Designing an antibody Fv against a PH domain-containing protein

The target is a PH domain-containing protein from Thermoactinomycetaceae: MPYSDFIRVKRMEGELLLSQKRNRLGCTLTTRELIFQKPHTSYQVMLSDTLGILPFQLNPTGSMQRWDETGITSPFTQNYYRISASRIFIINRNGRFEREATDLLIPLSDRFIHHLQQHTDLVSIPTS

Our starting Fv, numbered sequentially along each chain: VH: EVQLVESGGGLVQPGGSLRLSCAASGFSIEDDHIHWVRQAPGKGLEWVASILVWIDYQSYADSVKGRFTISADTSKNTAYLQMNSLRAEDTAVYYCARVDDDDRLYWGQGTLVTVSS VL: DIQMTQSPSSLSASVGDRVTITCRASQSIYNYLAWYQQKPGKAPKLLIYSASTLQSGVPSRFSGSRSGTDFTLTISSLQPEDFATYYCQQLFSFPFTFGQGTKVEIK

Predicted complex (target, then binder):
């Protein structure tokens, strides 16, 4: 199966709120966790470990950490966010690994952001 | 063009089984949610089951849990609803539906399931 | 699960009347709400998505609005073809639940 190379995140906590996949990148939100997935690698962030979520504009020449490593980036229409976390878990074929004090740059839809606003106090959304 | 075509409905006796199909075109079922929604004669719309293929997640309404199984065959871009231990109250038109990135629901035309002795 | 409470369950109105149907969500769903029209024997037809955005091909007499967790579908001047049952649906949080429906009868 062409999409069987996603690494399943075992023992997801909380209740499923939203899950979306586009261009072989996935985002899943439960009441306790935010999970990002690309082929062979999953990133797990407990909402309780989230320090801040801020809009982030990408320049045309790239991003340090992007969901869509093969996609086209639009610097003025991107819904990218910097998610600052005291720790994250990186999951691949070798296991589950903790990283501390980490920022992730990820595209999130408005619906994901609205859910995060309900489940954390750390989302900063500029008004227009 | 997004299309969803349900099939497999029919007349079945209580306790019987039936499998519904939802053939999708214009999008990949691996990238979206597929939902089954039913409507009993003269009644409102009731969510029945959902499959989120890419995280291998299935969810069911309490009224059908343990009796219905939702699945998908990505090579055929088709979702299925296996209905076992059917009851008279399962009589309904069954729709499959898809939610797009703009939060719009696309409906199939429905397939009628009648559970009657 | 998010409960969608739709009212009234039915109403009767004359051609030309302004008709208002409401849905209340049991929690904030922001603008992630859709309105559908369903005629007997047919699948539901999308009228409005994102609370207030009119679907292509839908007459401009239909409009949607939001005030907090209260959502309103308005038909500004009821036409004979608007005899139908109307449903709201929240699309904020899984599972995406429906209101109970409002049957509009033309008299």
């Amino acid at each position: 199966m062409p999409y069987s190379d996603f690494i399943r995140v075992k023992r997801m906590e909380g209740e499923l709120l939203l899950s979306q996949k586009r261009n072989r990148l996935g985002c899943t939100l439960t009441t306790r966790e935010l999970i990002f997935q690309k082929p062979h690698t999953s990133y797990q962030v407990m909402l309780s470990d989230t320090l801040g979520i801020l809009p982030f504009q990408l320049n045309p020449t790239g991003s340090m950490q992007r969901w869509d490593e093969t996609g086209i980036t639009s610097p003025f229409t991107q819904n990218y966010y910097r998610i600052s976390a005291s720790r994250i878990f990186i999951i691949n074929r070798n296991g589950r690994f903790e990283r501390e004090a980490t920022d992730l740059l990820i595209p999130l839809s408005d619906r994901f952001i609205h859910h995060l606003q309900q489940h954390t106090d750390l989302v900063s959304i500029p008004t227009s | 063009e997004v299309q969803l075509v349900e099939s497999g409905g029919g007349l079945v006796q209580p306790g019987g089984s039936l499998r519904l199909s939802c053939a999708a075109s214009g999008f990949s079922i691996e990238d979206d949610h597929i939902h089954w929604v039913r409507q009993a004669p003269g009644k409102g719309l009731e969510w029945v089951a959902s499959i989120l293929v890419w995280i291998d997640y299935q969810s069911y309404a309490d009224s059908v849990k343990g009796r219905f199984t939702i699945s998908a065959d990505t090579s055929k871009n088709t979702a299925y609803l296996q209905m076992n231990s059917l009851r008279a109250e399962d009589t309904a038109v069954y729709y499959c539906a898809r939610v797009d990135d703009d939060d719009r629901l696309y409906w199939g035309q429905g397939t009628l399931v009648t559970v009657s002795s | 699960d998010i409960q969608m409470t739709q009212s009234p369950s039915s109403l009767s109105a004359s051609v030309g009347d302004r008709v208002t149907i409401t849905c209340r969500a049991s929690q904030s769903i922001y603008n992630y709400l859709a309105w559908y029209q369903q005629k007997p024997g047919k699948a539901p037809k999308l009228l409005i998505y994102s609370a207030s955005t009119l679907q292509s091909g839908v007459p401009s007499r239909f409009s949607g609005s939001r005030s907090g967790t209260d959502f309103t579908l308005t038909i500004s001047s009821l036409q004979p073809e608007d005899f139908a049952t109307y449903y709201c649906q929240q699309l904020f949080s899984f599972p995406f639940t429906f209101g109970q429906g409002t049957k509009v009868e033309i008299k």

Every structure and outcome here is computed, and none is confirmed by experiment.

1. We begin with heavy E30D and light Y30F/Y32A/S93M. The predicted call: little change in binding. Light Ala32 gives up the tyrosine's hydrogen bonds and packing with target Arg111 and His114, while heavy Asp30 gains a salt bridge to target Lys21. Perhaps the changes offset each other. The starting design remains our baseline.

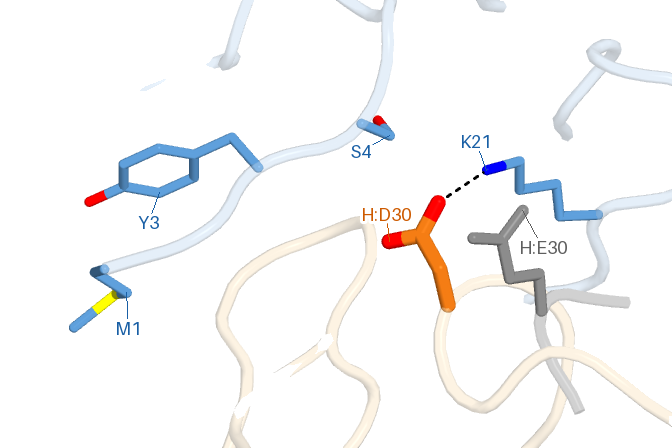
Heavy E30D near target Tyr3, Ser4 and Lys21, with the old side chain gray, the new one orange and target residues blue. The close-ups each come from a single predicted structure, whose polar contacts are dashed; only those that persist from model to model count as bonds in the text.

2. With heavy E30W/D56K/D103R and light Y32N in place, the binder is predicted to underperform the baseline. Heavy Asp56 and Asp103 form salt bridges with target Arg8 and Arg111, respectively. Their replacements put positive charges beside those arginines, so repulsion is a plausible cause.

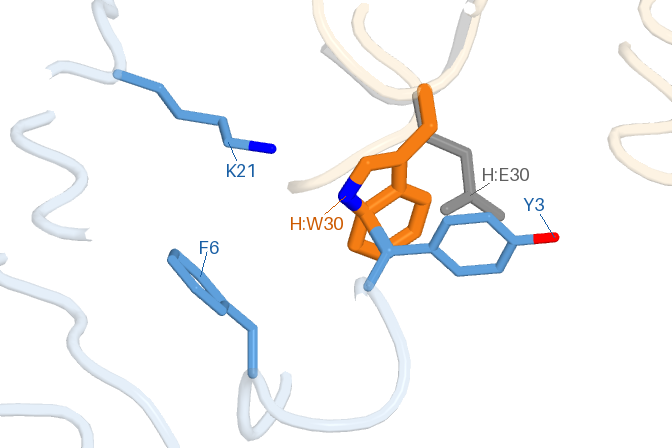
Heavy E30W near target Tyr3, Phe6 and Lys21, with the old binder laid onto the new pose.

3. Modelling places heavy H33Q/D101N above the baseline. Heavy Asn101 still rests against target Arg22 but loses the salt bridge, and heavy Gln33, like the histidine, only grazes target Ser19. Elsewhere, heavy Ile55 picks up target Leu16. These contacts don't clearly explain the gain. We carry both substitutions forward.

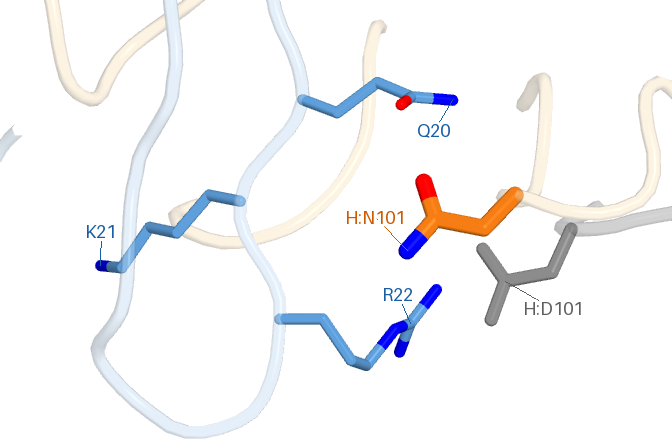
Heavy D101N beside target Gln20, Lys21 and Arg22.

4. The mutant with heavy Y57M and light F92S looks like a step backward in the prediction. Light Ser92 keeps a backbone hydrogen bond to target His115 but loses the ring's packing against target His114, His115 and Gln118. Heavy Met57 still covers target Leu16, so the missing ring is the likelier cause.

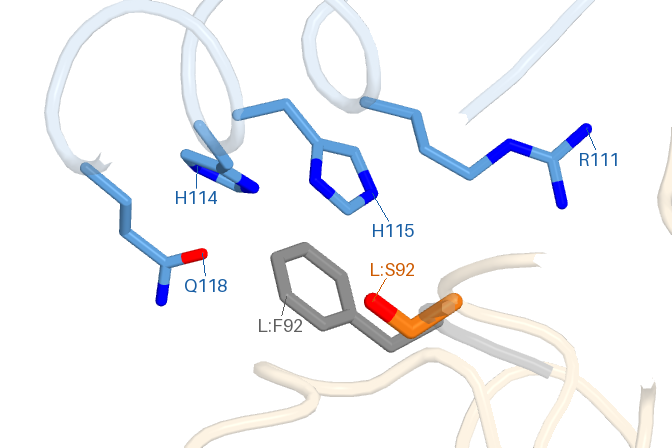
Light F92S with target Arg111, His114, His115 and Gln118.

5. If the binder takes on heavy D56E/N101G and light F94Y/F96M, we expect its engagement to stay about the same. Heavy Glu56 preserves the bridge to target Arg8. Light Tyr94 adds packing along target Leu16 to Leu18, possibly balancing heavy Gly101's reduced contact with target Arg22. The baseline stands.

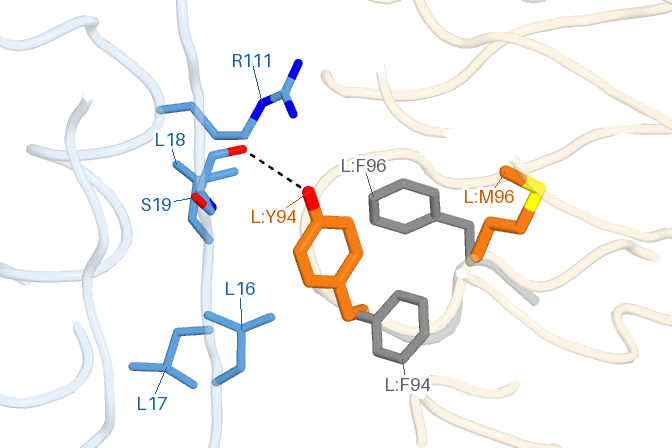
Light F94Y/F96M near target Leu16 to Ser19 and Arg111.

6. Next come heavy E30S/V53T/N101D and light L91G. The predicted call: essentially unchanged binding. Light Gly91 keeps the hydrogen bond to target Arg111, which uses the binder's backbone and needs no leucine side chain. Heavy Asp101 now meets target Arg22 through a backbone hydrogen bond. We keep none of these.

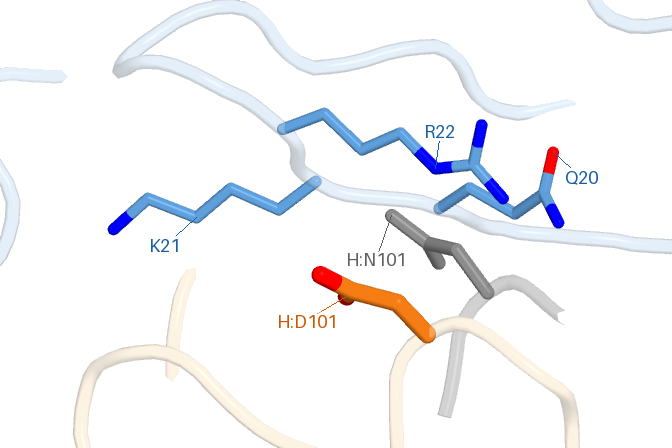
Heavy N101D beside target Gln20, Lys21 and Arg22.

7. With heavy D31N/I55R/N101L and light L91V, the modelled binder underperforms the baseline. Heavy Asn31 turns a salt bridge with target Lys21 into a hydrogen bond. Heavy Arg55 leaves target Leu16 for Met12 and Gln37, and heavy Asp56 loses its bridge to target Arg8. Lost charge pairing may outweigh the new contacts.

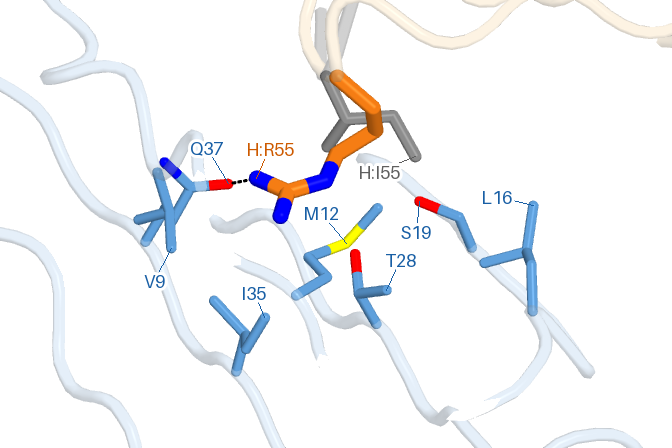
Heavy I55R among target residues including Met12, Leu16 and Gln37.

8. The prediction puts heavy W54Y/D103Q with light F92T/S93H far below the baseline. Heavy Trp54 spans target Phe6 and Ser19 to Lys21, whereas the smaller tyrosine packs against only Phe6, though it still hydrogen-bonds to target Ser19. Light Thr92 sheds the packing on the target helix, and heavy Gln103 loses the bridge to target Arg111. Shrinking both aromatics plausibly does the damage, though neither change is isolated.

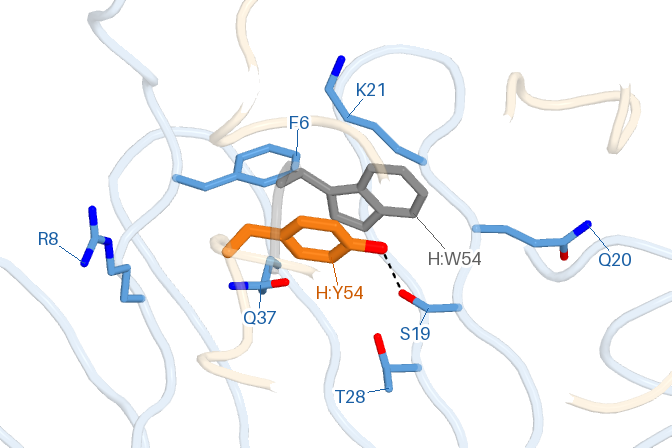
Heavy W54Y among target residues including Phe6, Ser19, Lys21 and Gln37.

9. Heavy E30V with light Y30F honestly looks like a wash in the prediction. Light Phe30 lies against target His114 just as the tyrosine does, suggesting the hydroxyl is dispensable. Heavy Val30 settles against target Tyr3 without evident benefit, and the baseline stays.

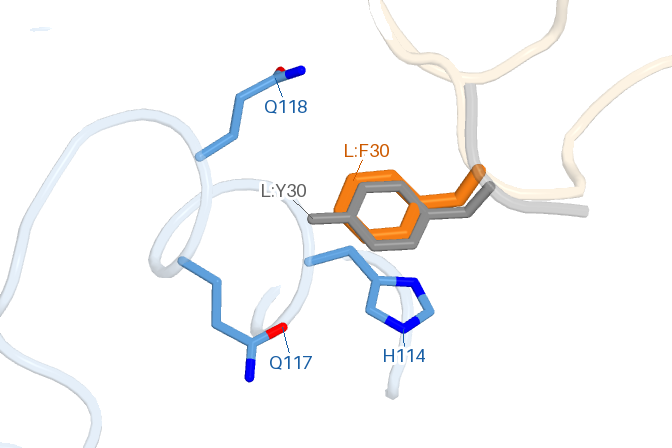
Light Y30F near target His114, Gln117 and Gln118.

10. If the binder takes on heavy E30S/Y57H and light L91G/F96V, its engagement is expected to improve. New hydrogen bonds run from the backbones of heavy Ser30, heavy Asn101 and light Phe94 to target Lys21, Arg111 and Leu17, respectively. Heavy His57 keeps contact with target Leu16. Smaller side chains may let the loops settle better, although heavy E30S and light L91G also appear in round 6's tie. All four join the baseline.

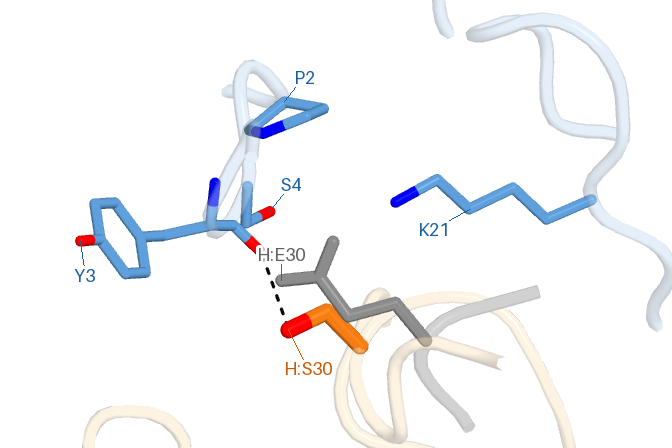
Heavy E30S near target Pro2, Tyr3, Ser4 and Lys21.

11. Now we look at heavy S28R with light S93T. The predicted call: no real effect on binding. Heavy Arg28 finds no lasting partner, and light Thr93 adds a hydrogen bond to the backbone of target Leu17. An extra bond need not help, and neither substitution is kept.

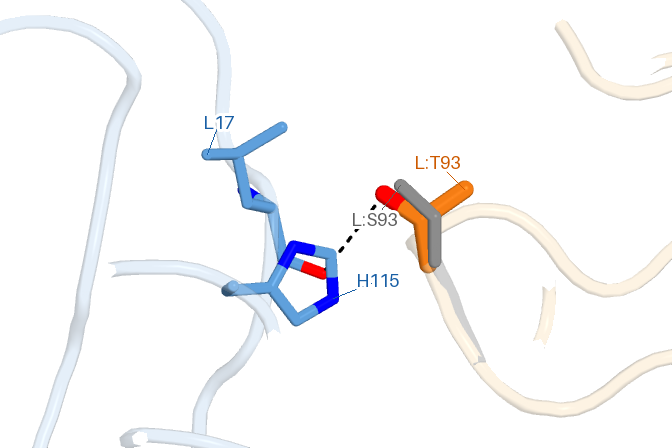
Light S93T with target Leu17 and His115.

12. With heavy D56E and light S28F/Y32K/F94G in place, the binder is predicted to fall far short of the baseline. Light Lys32 gains a salt bridge to target Asp110 but loses the tyrosine's hydrogen bonds and its packing on target His114. Light Gly94 lets go of target Leu16 and Leu17. Since round 1 tolerates light Ala32, the trouble may be the positive charge beside target Arg111, or the combined losses.

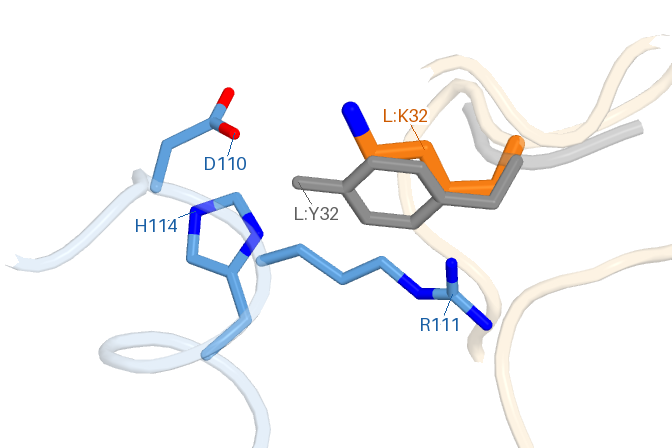
Light Y32K with target Asp110, Arg111 and His114.

13. Modelling ranks heavy D32E/D103G with light S28A/F94D above the baseline. Yet heavy Gly103 forfeits the salt bridge to target Arg111, and light Asp94 abandons target Leu16 and Leu17. Light Phe92 does gain a backbone hydrogen bond to target Arg111, but the contacts hardly explain the result. We carry all four forward.

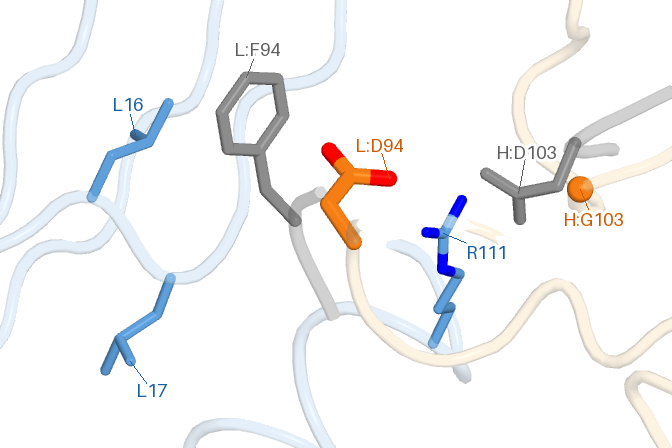
Light F94D and heavy D103G near target Leu16, Leu17 and Arg111.

14. The mutant with heavy Q58T/N101E/G103T and light A28S looks like a predicted setback. Heavy Glu101 gains a salt bridge to target Arg22 but gives up hydrogen bonds with target Gln20, Lys21 and Arg111. Heavy Trp54 also loses its packing on target Phe6 and its bond to target Ser19. The new bridge seems not to repay those losses.

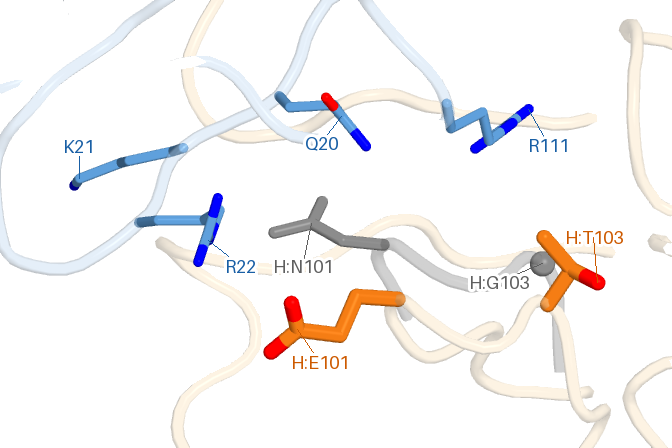
Heavy N101E/G103T with target Gln20, Lys21, Arg22 and Arg111.

15. If the binder takes on heavy L52D and light Y32V/G91R/F92Y, its engagement is expected to be severely impaired. No reliable pose emerges, so we cannot read the new contacts. In the baseline, these light positions all hydrogen-bond with target Arg111. An arginine among them might bring crowding and repulsion, but that is conjecture.

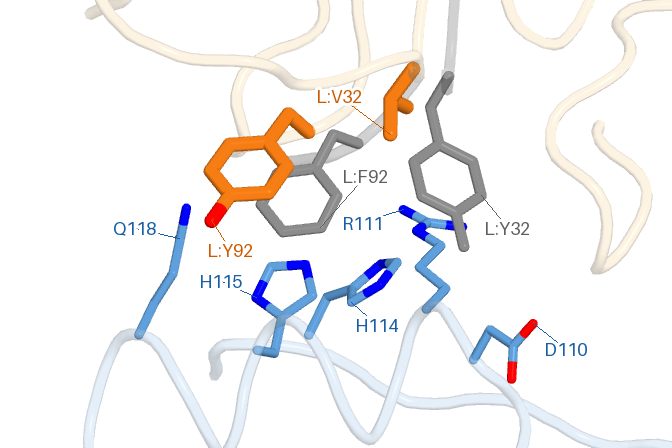
Light Y32V/F92Y near target Arg111, His114, His115 and Gln118, with the variant laid onto the earlier design's pose.

The best design comes from round 13. It carries heavy E30S/D32E/H33Q/Y57H/D101N/D103G and light S28A/L91G/F94D/F96V, has a confidently modelled interface, and is predicted to be far better than the start: VH: EVQLVESGGGLVQPGGSLRLSCAASGFSISDEQIHWVRQAPGKGLEWVASILVWIDHQSYADSVKGRFTISADTSKNTAYLQMNSLRAEDTAVYYCARVDNDGRLYWGQGTLVTVSS VL: DIQMTQSPSSLSASVGDRVTITCRASQAIYNYLAWYQQKPGKAPKLLIYSASTLQSGVPSRFSGSRSGTDFTLTISSLQPEDFATYYCQQGFSDPVTFGQGTKVEIK

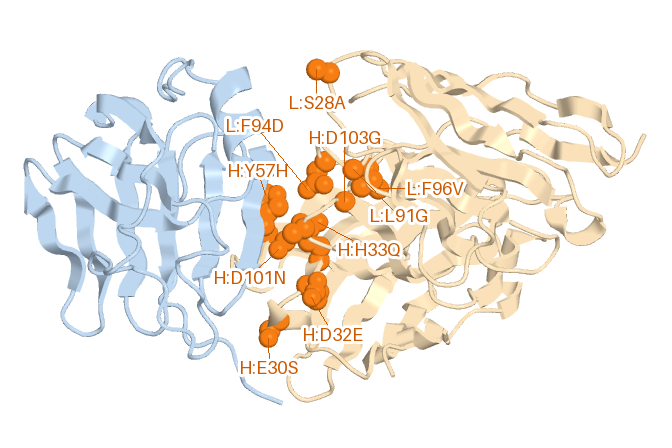
The final complex, with the target pale blue, the binder pale orange and side chains that differ from the start as orange spheres.

So what does this target want? Substitutions always come in groups here, so each preference is an inference. The predictions favor large aromatics in two places: heavy Trp54 over target Phe6 and the Ser19 to Lys21 strand, and light Phe92 along the target helix from Arg111 to Gln118. Light Tyr30 and Tyr32 add to the helix contact, while heavy Ile55 and His57 cover target Leu16.

They also favor acids at heavy 31 and 56, facing target Lys21 and Arg8, and, in the final setting, a neutral, hydrogen-bonding asparagine at heavy 101. Small residues suffice at heavy 30 and light 91, where the backbone does the bonding, and neither the acid at heavy 103 nor the ring at light 94 is required. The predictions argue against shrinking the two main aromatics, placing positive charge beside target Arg8 or Arg111, and trading a hydrogen-bond network for a salt bridge.